The target was the ubiquinol-cytochrome c reductase iron-sulfur subunit from Streptomycetaceae, possibly a single domain of it: MAAPGSGDPVYLQQPEEGRYTALSGVCTHSGCTVNPPEDGRFVCPCHNSCFDAATGAVLQGPATKALARFGITRTGDQLHLGTETA

The starting binder was a nanobody: QVQLVESGGGLVQAGGSLRLSCAASGSISKIYQIGWYRQAPGKQRELVAAIYSGGIFIYADSVKGRFTLSRDNAKNTVYLQMNSLKPEDTAVYYCNVQYDRAYWGQGTQVTVSS

A model of the two together, with the target as the first chain:
């Protein structure tokens, strides 16, 4: 069975006007889905790891790796999701 | 608390079209994201198209120009119009709502024959 959930859900963020980031909602500690962001942070409900909503960087363990990031390109007023960029 | 019902899948020849619907029930007035993901055999589930809060649409590069997501707020329903279908679009398509957590539909099979 393929490893489900890697990279899904995807959370779209706009940390600055006109700049978008797409981050995986899969917590890097245990694979739980982090909640949608509040106050600039994602919080994983399983063990309370916290991640920066703009960058995906770890703010609070037990997770030690940042959320995966995906490429984004813009065509007119639509965004297009590419592959994981690290 | 949120229930999702997908419909519209089926078998279609390459070049054909299908329209998927996802009707949501429950409290979805303040959703973060609503859209569609798909999972082909042996692959990870991937985003196809979604509407995020603020009205931003995002599409996977692989469906660019062929799929169109739309929403009927009065019916709490999203639609995915899939045109110019290819065999590689064969997958189970899942409706997804991100509200206070992730909610997933049961999935609807789309099969595109050559």
């Amino acid at each position: 069975m393929a490893a489900p959930g890697s990279g899904d859900p995807v959370y779209l963020q706009q940390p600055e006007e006109g700049r978008y980031t797409a981050l995986s909602g899969v917590c890097t500690h245990s694979g739980c889905t982090v909640n949608p962001p509040e106050d600039g942070r994602f919080v994983c409900p399983c063990h309370n790891s916290c991640f920066d909503a703009a960058t995906g960087a770890v703010l609070q363990g037990p997770a030690t790796k940042a959320l995966a990031r995906f490429g984004i390109t813009r065509t007119g007023d639509q965004l297009h999701l590419g592959t994981e960029t690290a | 608390q949120v229930q999702l019902v997908e419909s519209g899948g089926g078998l279609v020849q390459a070049g054909g079209s299908l329209r998927l619907s996802c009707a949501a029930s429950g409290s979805i007035s303040k959703i973060y994201q609503i859209g569609w993901y798909r999972q082909a055999p042996g692959k990870q589930r991937e985003l196809v198209a979604a509407i995020y809060s603020g009205g931003i649409f995002i599409y996977a590069d692989s469906v660019k120009g062929r799929f169109t997501l739309s929403r009927d707020n009065a019916k709490n329903t999203v639609y995915l119009q899939m045109n110019s279908l290819k065999p590689e679009d064969t997958a189970v398509y899942y409706c997804n709502v991100q509200y206070d957590r992730a909610y997933w539909g049961q999935g609807t099979q789309v099969t595109v024959s050559s």

Numbering is sequential along each chain, not by an antibody scheme. All structures and binding effects were computed, not measured.

The nanobody lay across two target strands. Its CDR2 residues F57 and Y59 paired backbone to backbone with the target's L79 and L81, while I56 and I58 covered nearby leucines. Its Y32, Y37 and Y52 hydrogen-bonded to the target's V10–Q13 strand, and framework R45 formed a salt bridge with target D8.

The first candidate combined Y32->D, I56->V and I58->F. Y32 had touched the target's Y11, L12, Q13 and P37, I56 its L12 and L79, and I58 its L79 and L81. It was predicted to bind far worse, with no reliable placement. Replacing a packed ring with a charge, or crowding the leucines, may have been responsible.

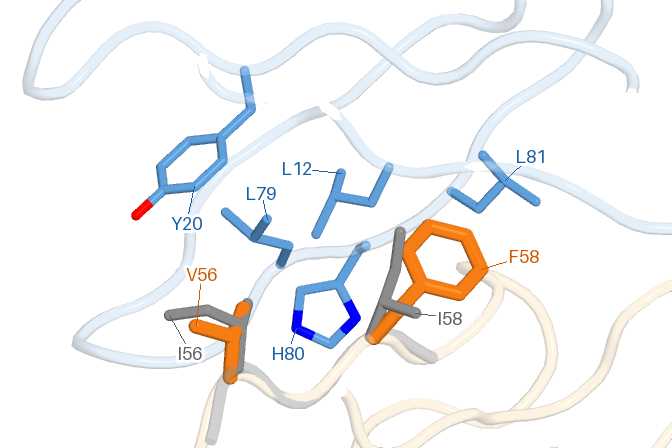
I56->V and I58->F overlaid on the earlier pose near target L12, L79 and L81, with old side chains gray, new ones orange and target residues blue. Each close-up shows one of several predicted models, with close polar atoms joined by dashes; the text counts only contacts that most of the models share.

Next came I58->L, over the target's L79 and L81, and Q98->L, against its Y11. The pair outperformed the start in silico and became the current lead. L58 also reached target H80, and L98 added target P9. Leucine plausibly suited both largely nonpolar patches, though their contributions were not separated.

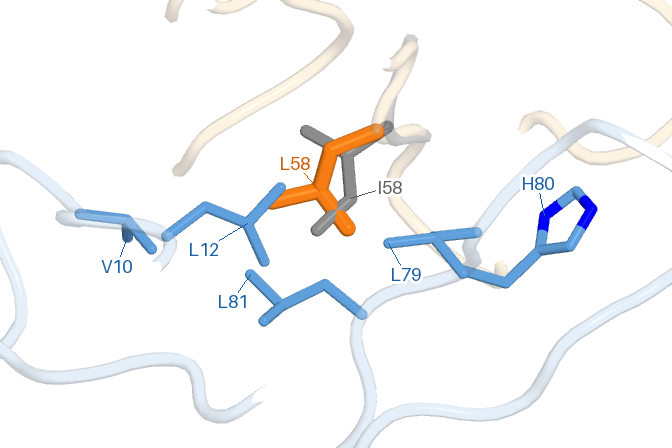
I58->L beside target L79, H80 and L81.

I56->F, Y59->F and N96->A followed. In the current lead, I56 lay against target L12, Y20 and L79, Y59 rested on Q78, and N96 grazed P9. The predicted effect was negative. F59 kept the tyrosine's contacts and A96 had none, while F56 retained only target Y20, suggesting that a ring fitted poorly between the leucines.

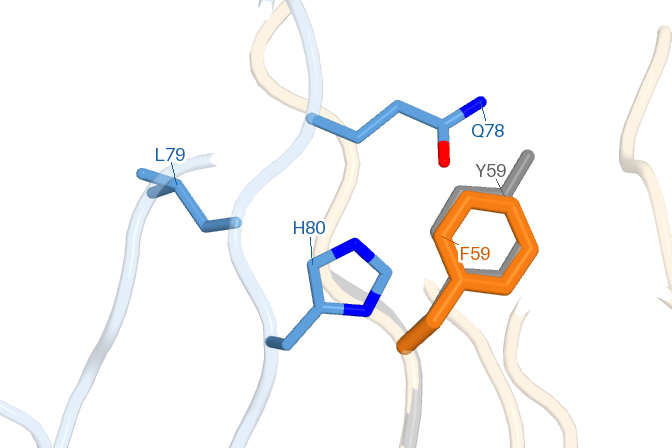
Y59->F beside target Q78, L79 and H80.

Another candidate carried Y32->M, Q33->W and Y59->M, replacing the tyrosines on target Y11 and Q78 and a glutamine that brushed target V10. It was much less likely to bind, by the model. No dependable pose emerged; losing flat aromatic surfaces while adding bulk at 33 could explain that.

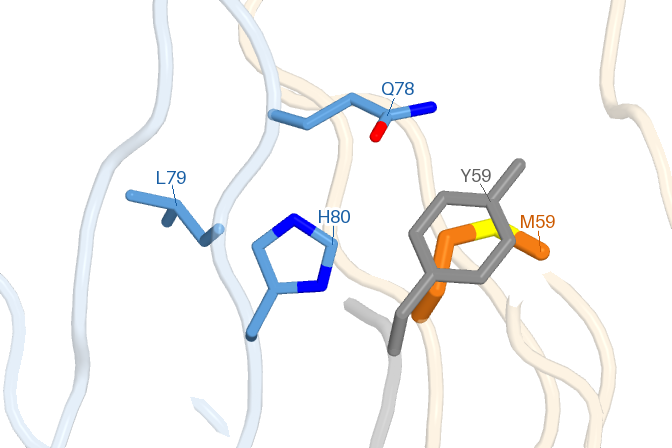
Y59->M near target Q78, L79 and H80.

Y32->S and Y52->F altered two tyrosines on the target's V10–Q13 strand, where Y52 bonded to the V10 backbone and touched Y11 and L12. The candidate underperformed in silico. S32 made no lasting contact and F52 kept only L12, although binder Q33 took over the bond to V10. The lost packing at 32 was a likely cost.

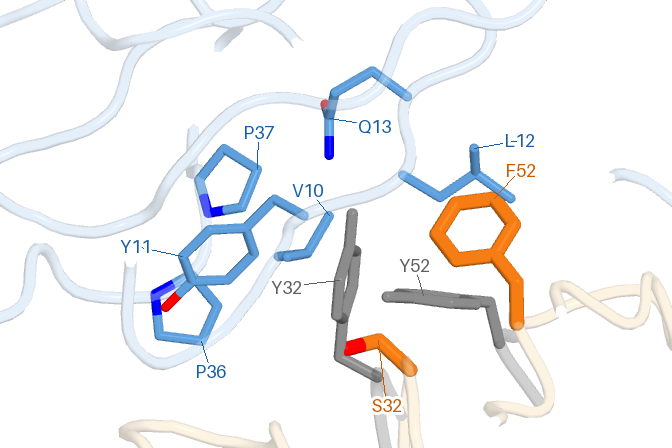
Y32->S and Y52->F around target V10–Q13 and P37.

F57->E, Y59->N and L98->D changed both residues paired with the target's L79–L81 backbone and the leucine on its P9 and Y11. The swaps were predicted to be harmful. E57 lost its backbone bond, while N59 kept the pairing but left target Q78. D98 still met P9 and Y11, probably a poor setting for a charge.

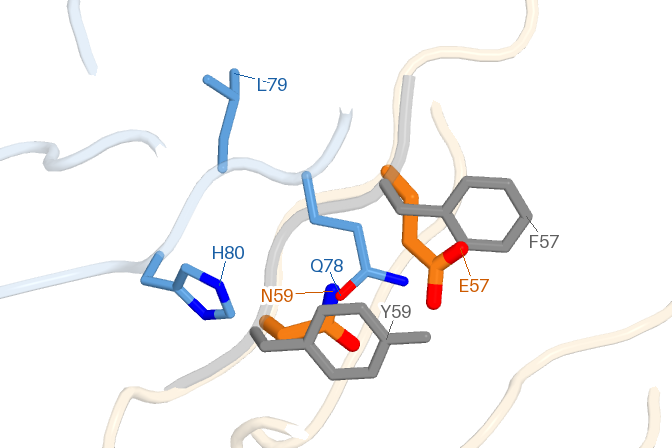
F57->E and Y59->N along target Q78–H80.

Y52->T, L58->Y and L98->G replaced residues touching target V10–L12, L79–L81, and P9 and Y11, respectively. The predicted effect was strongly negative, and the binder found no clear pose. Tyrosine may have been too large at 58, and glycine left no side chain to cover Y11.

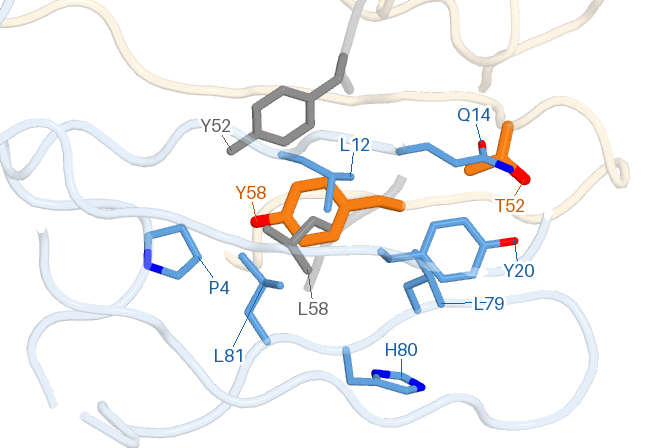
L58->Y and Y52->T near target L12, Y20 and L79–L81.

I34->M changed a residue without steady target contact, alongside I56->V, on target L12, Y20 and L79, and F57->L, backbone-bonded to L79. This candidate was predicted to bind better and became the current lead. V56 and L57 preserved those contacts. Binder R45 traded its D8 salt bridge for bonds to the target's G7 backbone, while L47 left target V10 and D61 lost its bond to L81. The contacts did not clearly explain the gain.

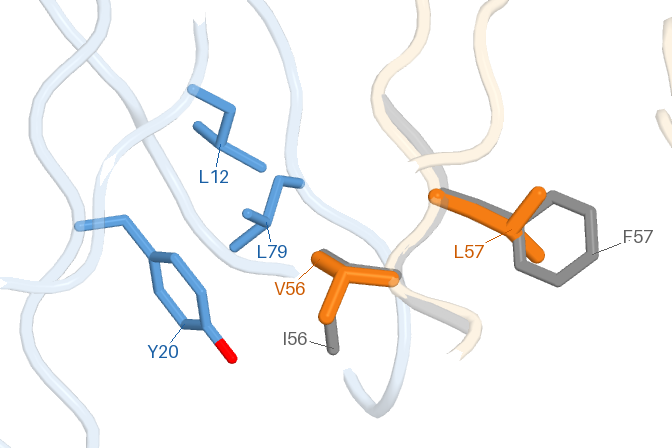
I56->V and F57->L beside target L12, Y20 and L79.

L58->Y was then combined with N96->M and Y99->R. L58 had covered target L79–L81, whereas N96 and Y99 only skimmed P9 and P36. The candidate underperformed badly in silico, with no trustworthy pose. As with earlier rings at 58, crowding was a reasonable suspect.

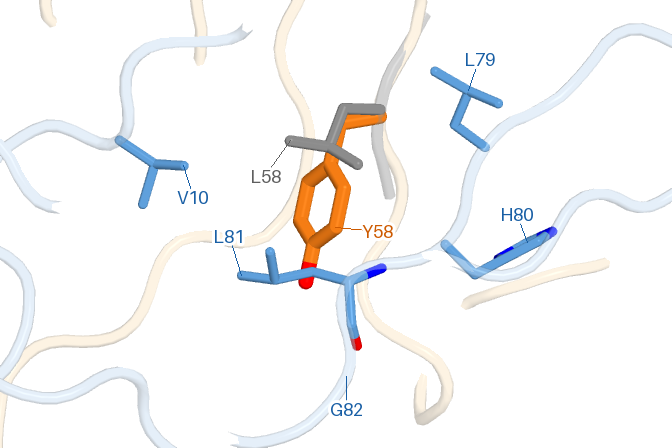
L58->Y overlaid on the earlier pose near target V10 and L79–L81.

Y52->F, L58->D and Y59->F together changed the contacts with target V10–L12 and Q78–L81. Binding was far less likely, by the model, and placement was uncertain. Aspartate at 58 would have pressed a charge against the target's leucines, probably the harshest of these changes.

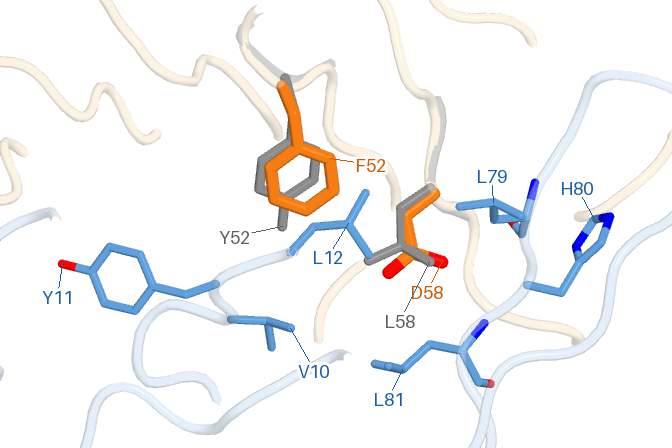
L58->D and Y52->F overlaid on the earlier pose near target V10–L12 and L79–L81.

Y52->W, on target V10–L12, was paired with A102->I, where alanine had scarcely reached target P9 and T33. The pair was predicted to be very harmful. I102 settled against P9 and T33, but W52 touched only L12, and binder Y32 lost target P36. Tryptophan's bulk may have disturbed the fit.

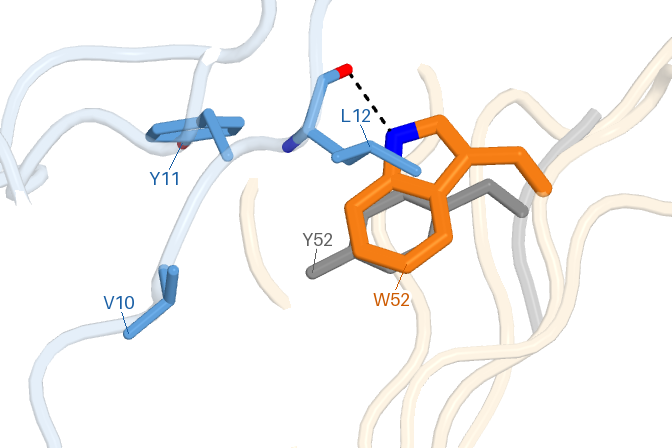
Y52->W beside target V10, Y11 and L12.

The same positions changed in Y52->T and A102->P, joined by D100->S at a faint contact with target N35 and P36. The predicted effect was positive, making this the current lead. P102 packed against target P9 and T33, T52 touched L12, and S100 stayed peripheral. Binder Q33 now bonded to the backbones of target V10 and L12, and L58 reached L12. The smaller threonine perhaps let these neighbors close in, though no swap was tested alone.

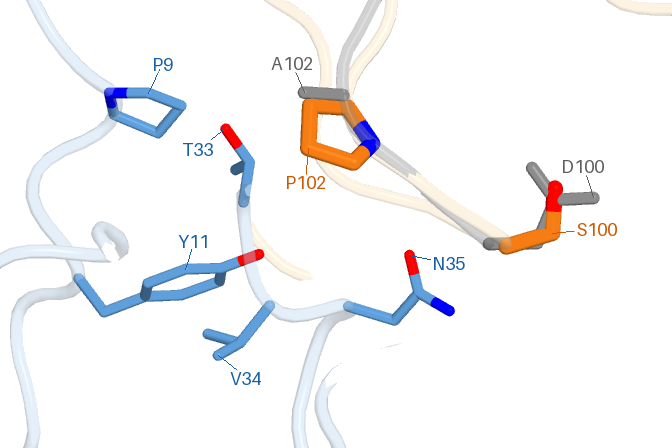
A102->P and D100->S near target P9, T33 and N35.

Y32->I, Y59->G and Y99->W replaced tyrosines that met target Y11, Q13, P36 and P37, paired with L79 and L81 while touching Q78, and grazed P36, respectively. The candidate was predicted to bind much worse. I32 kept only P36, G59 only the backbone pairing, and W99 stayed marginal; binder R45 also lost target G7. The ring contacts at 32 and 59 probably mattered.

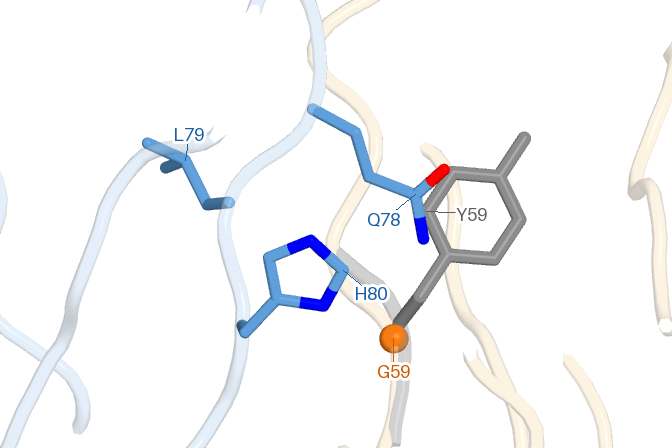
Y59->G beside target Q78, L79 and H80.

Q33->Y, L57->M and S100->L changed the residue bonded to target V10 and L12, a backbone partner of L79, and a light contact with N35 and P36. The candidate underperformed heavily in silico and had no credible pose. Tyrosine likely could not reproduce the hydrogen bonds of glutamine's amide.

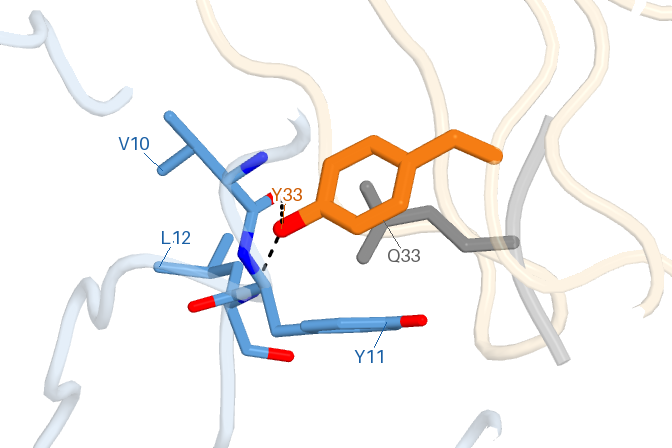
Q33->Y near target V10, Y11 and L12.

Within CDR3, Y99->F and R101->S changed slight contacts around target P36, and P102->R replaced the proline on target P9 and T33. The predicted effect was sharply negative. The pose shifted: F99 met target V10, S101 and R102 had no steady partners, and binder W104 left P9. Losing proline's compact, rigid fit may have unseated the loop.

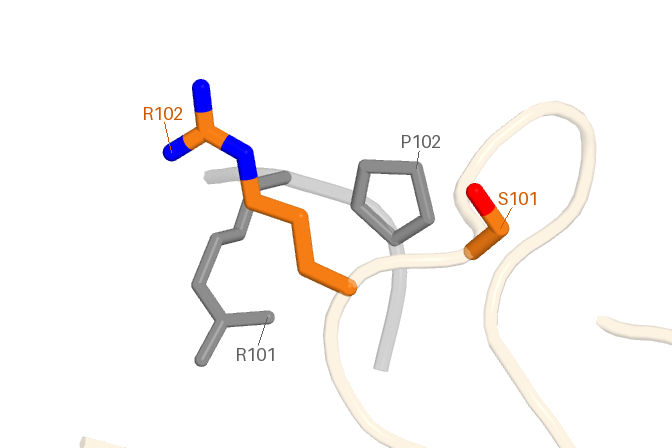
P102->R and R101->S, with the old binder overlaid on the new pose and no target residue close enough to draw.

Y59->N and L98->R replaced side chains resting on target Q78 and Y11. The candidate was predicted to bind far worse and lacked a convincing pose. Both swaps exchanged packing surface for polar groups, a plausible cause.

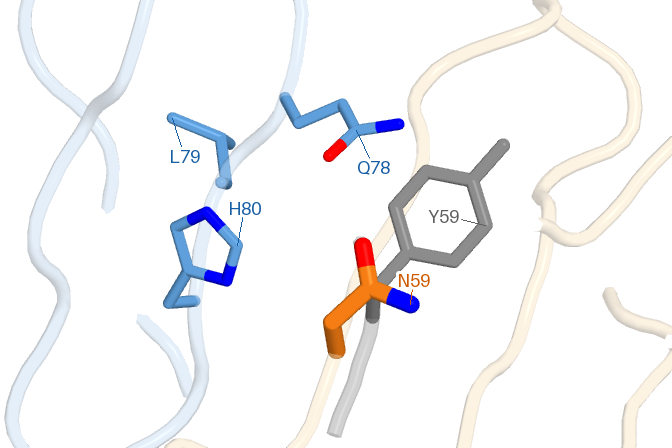
Y59->N near target Q78, L79 and H80.

Y59->K, again at target Q78, came with R101->Y, at the fringe of target N35 and P36. They were predicted to be very harmful. K59 kept the backbone pairing and hydrogen-bonded to Q78, Y101 remained peripheral, and binder P102 lost target P9. The new bond apparently did not make up for the lost packing.

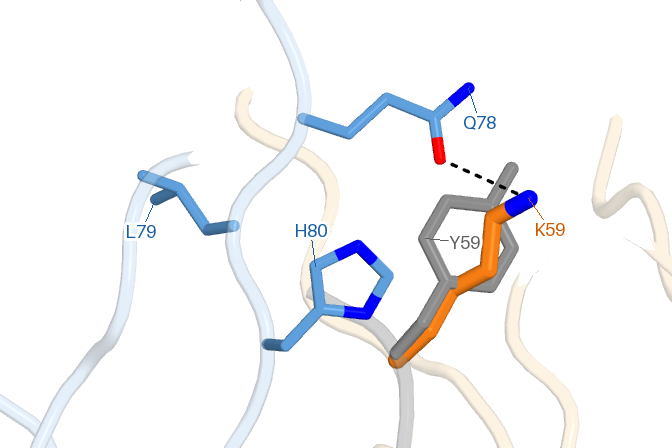
Y59->K beside target Q78, L79 and H80.

The best design carried I34->M, Y52->T, I56->V, F57->L, I58->L, Q98->L, D100->S and A102->P. It was predicted to bind far better than the start, with a confidently modelled interface: QVQLVESGGGLVQAGGSLRLSCAASGSISKIYQMGWYRQAPGKQRELVAAITSGGVLLYADSVKGRFTLSRDNAKNTVYLQMNSLKPEDTAVYYCNVLYSRPYWGQGTQVTVSS

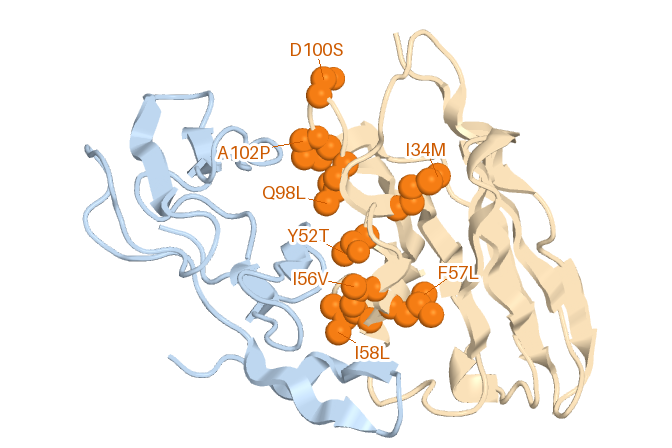
The final complex, with the target pale blue, the binder pale orange and side chains differing from the start as orange spheres.

For this target, the predictions favor CDR2 backbone pairing from binder positions 57 and 59 to target L79 and L81, with compact aliphatic side chains at 56 and 58 covering the target's L12, L79 and L81. They favor tyrosine at binder 32 against target Y11 and P37, and at 59 against Q78. Along target P9–L12, they favor a small residue at binder 52, glutamine at 33 to bond with the backbone, leucine at 98 and proline at 102. They argue against rings at 33, 56 or 58, tryptophan at 52, charges at 57, 58, 98 or 102, and replacing either favored tyrosine. Because every candidate combined swaps, each single-position preference remains an inference.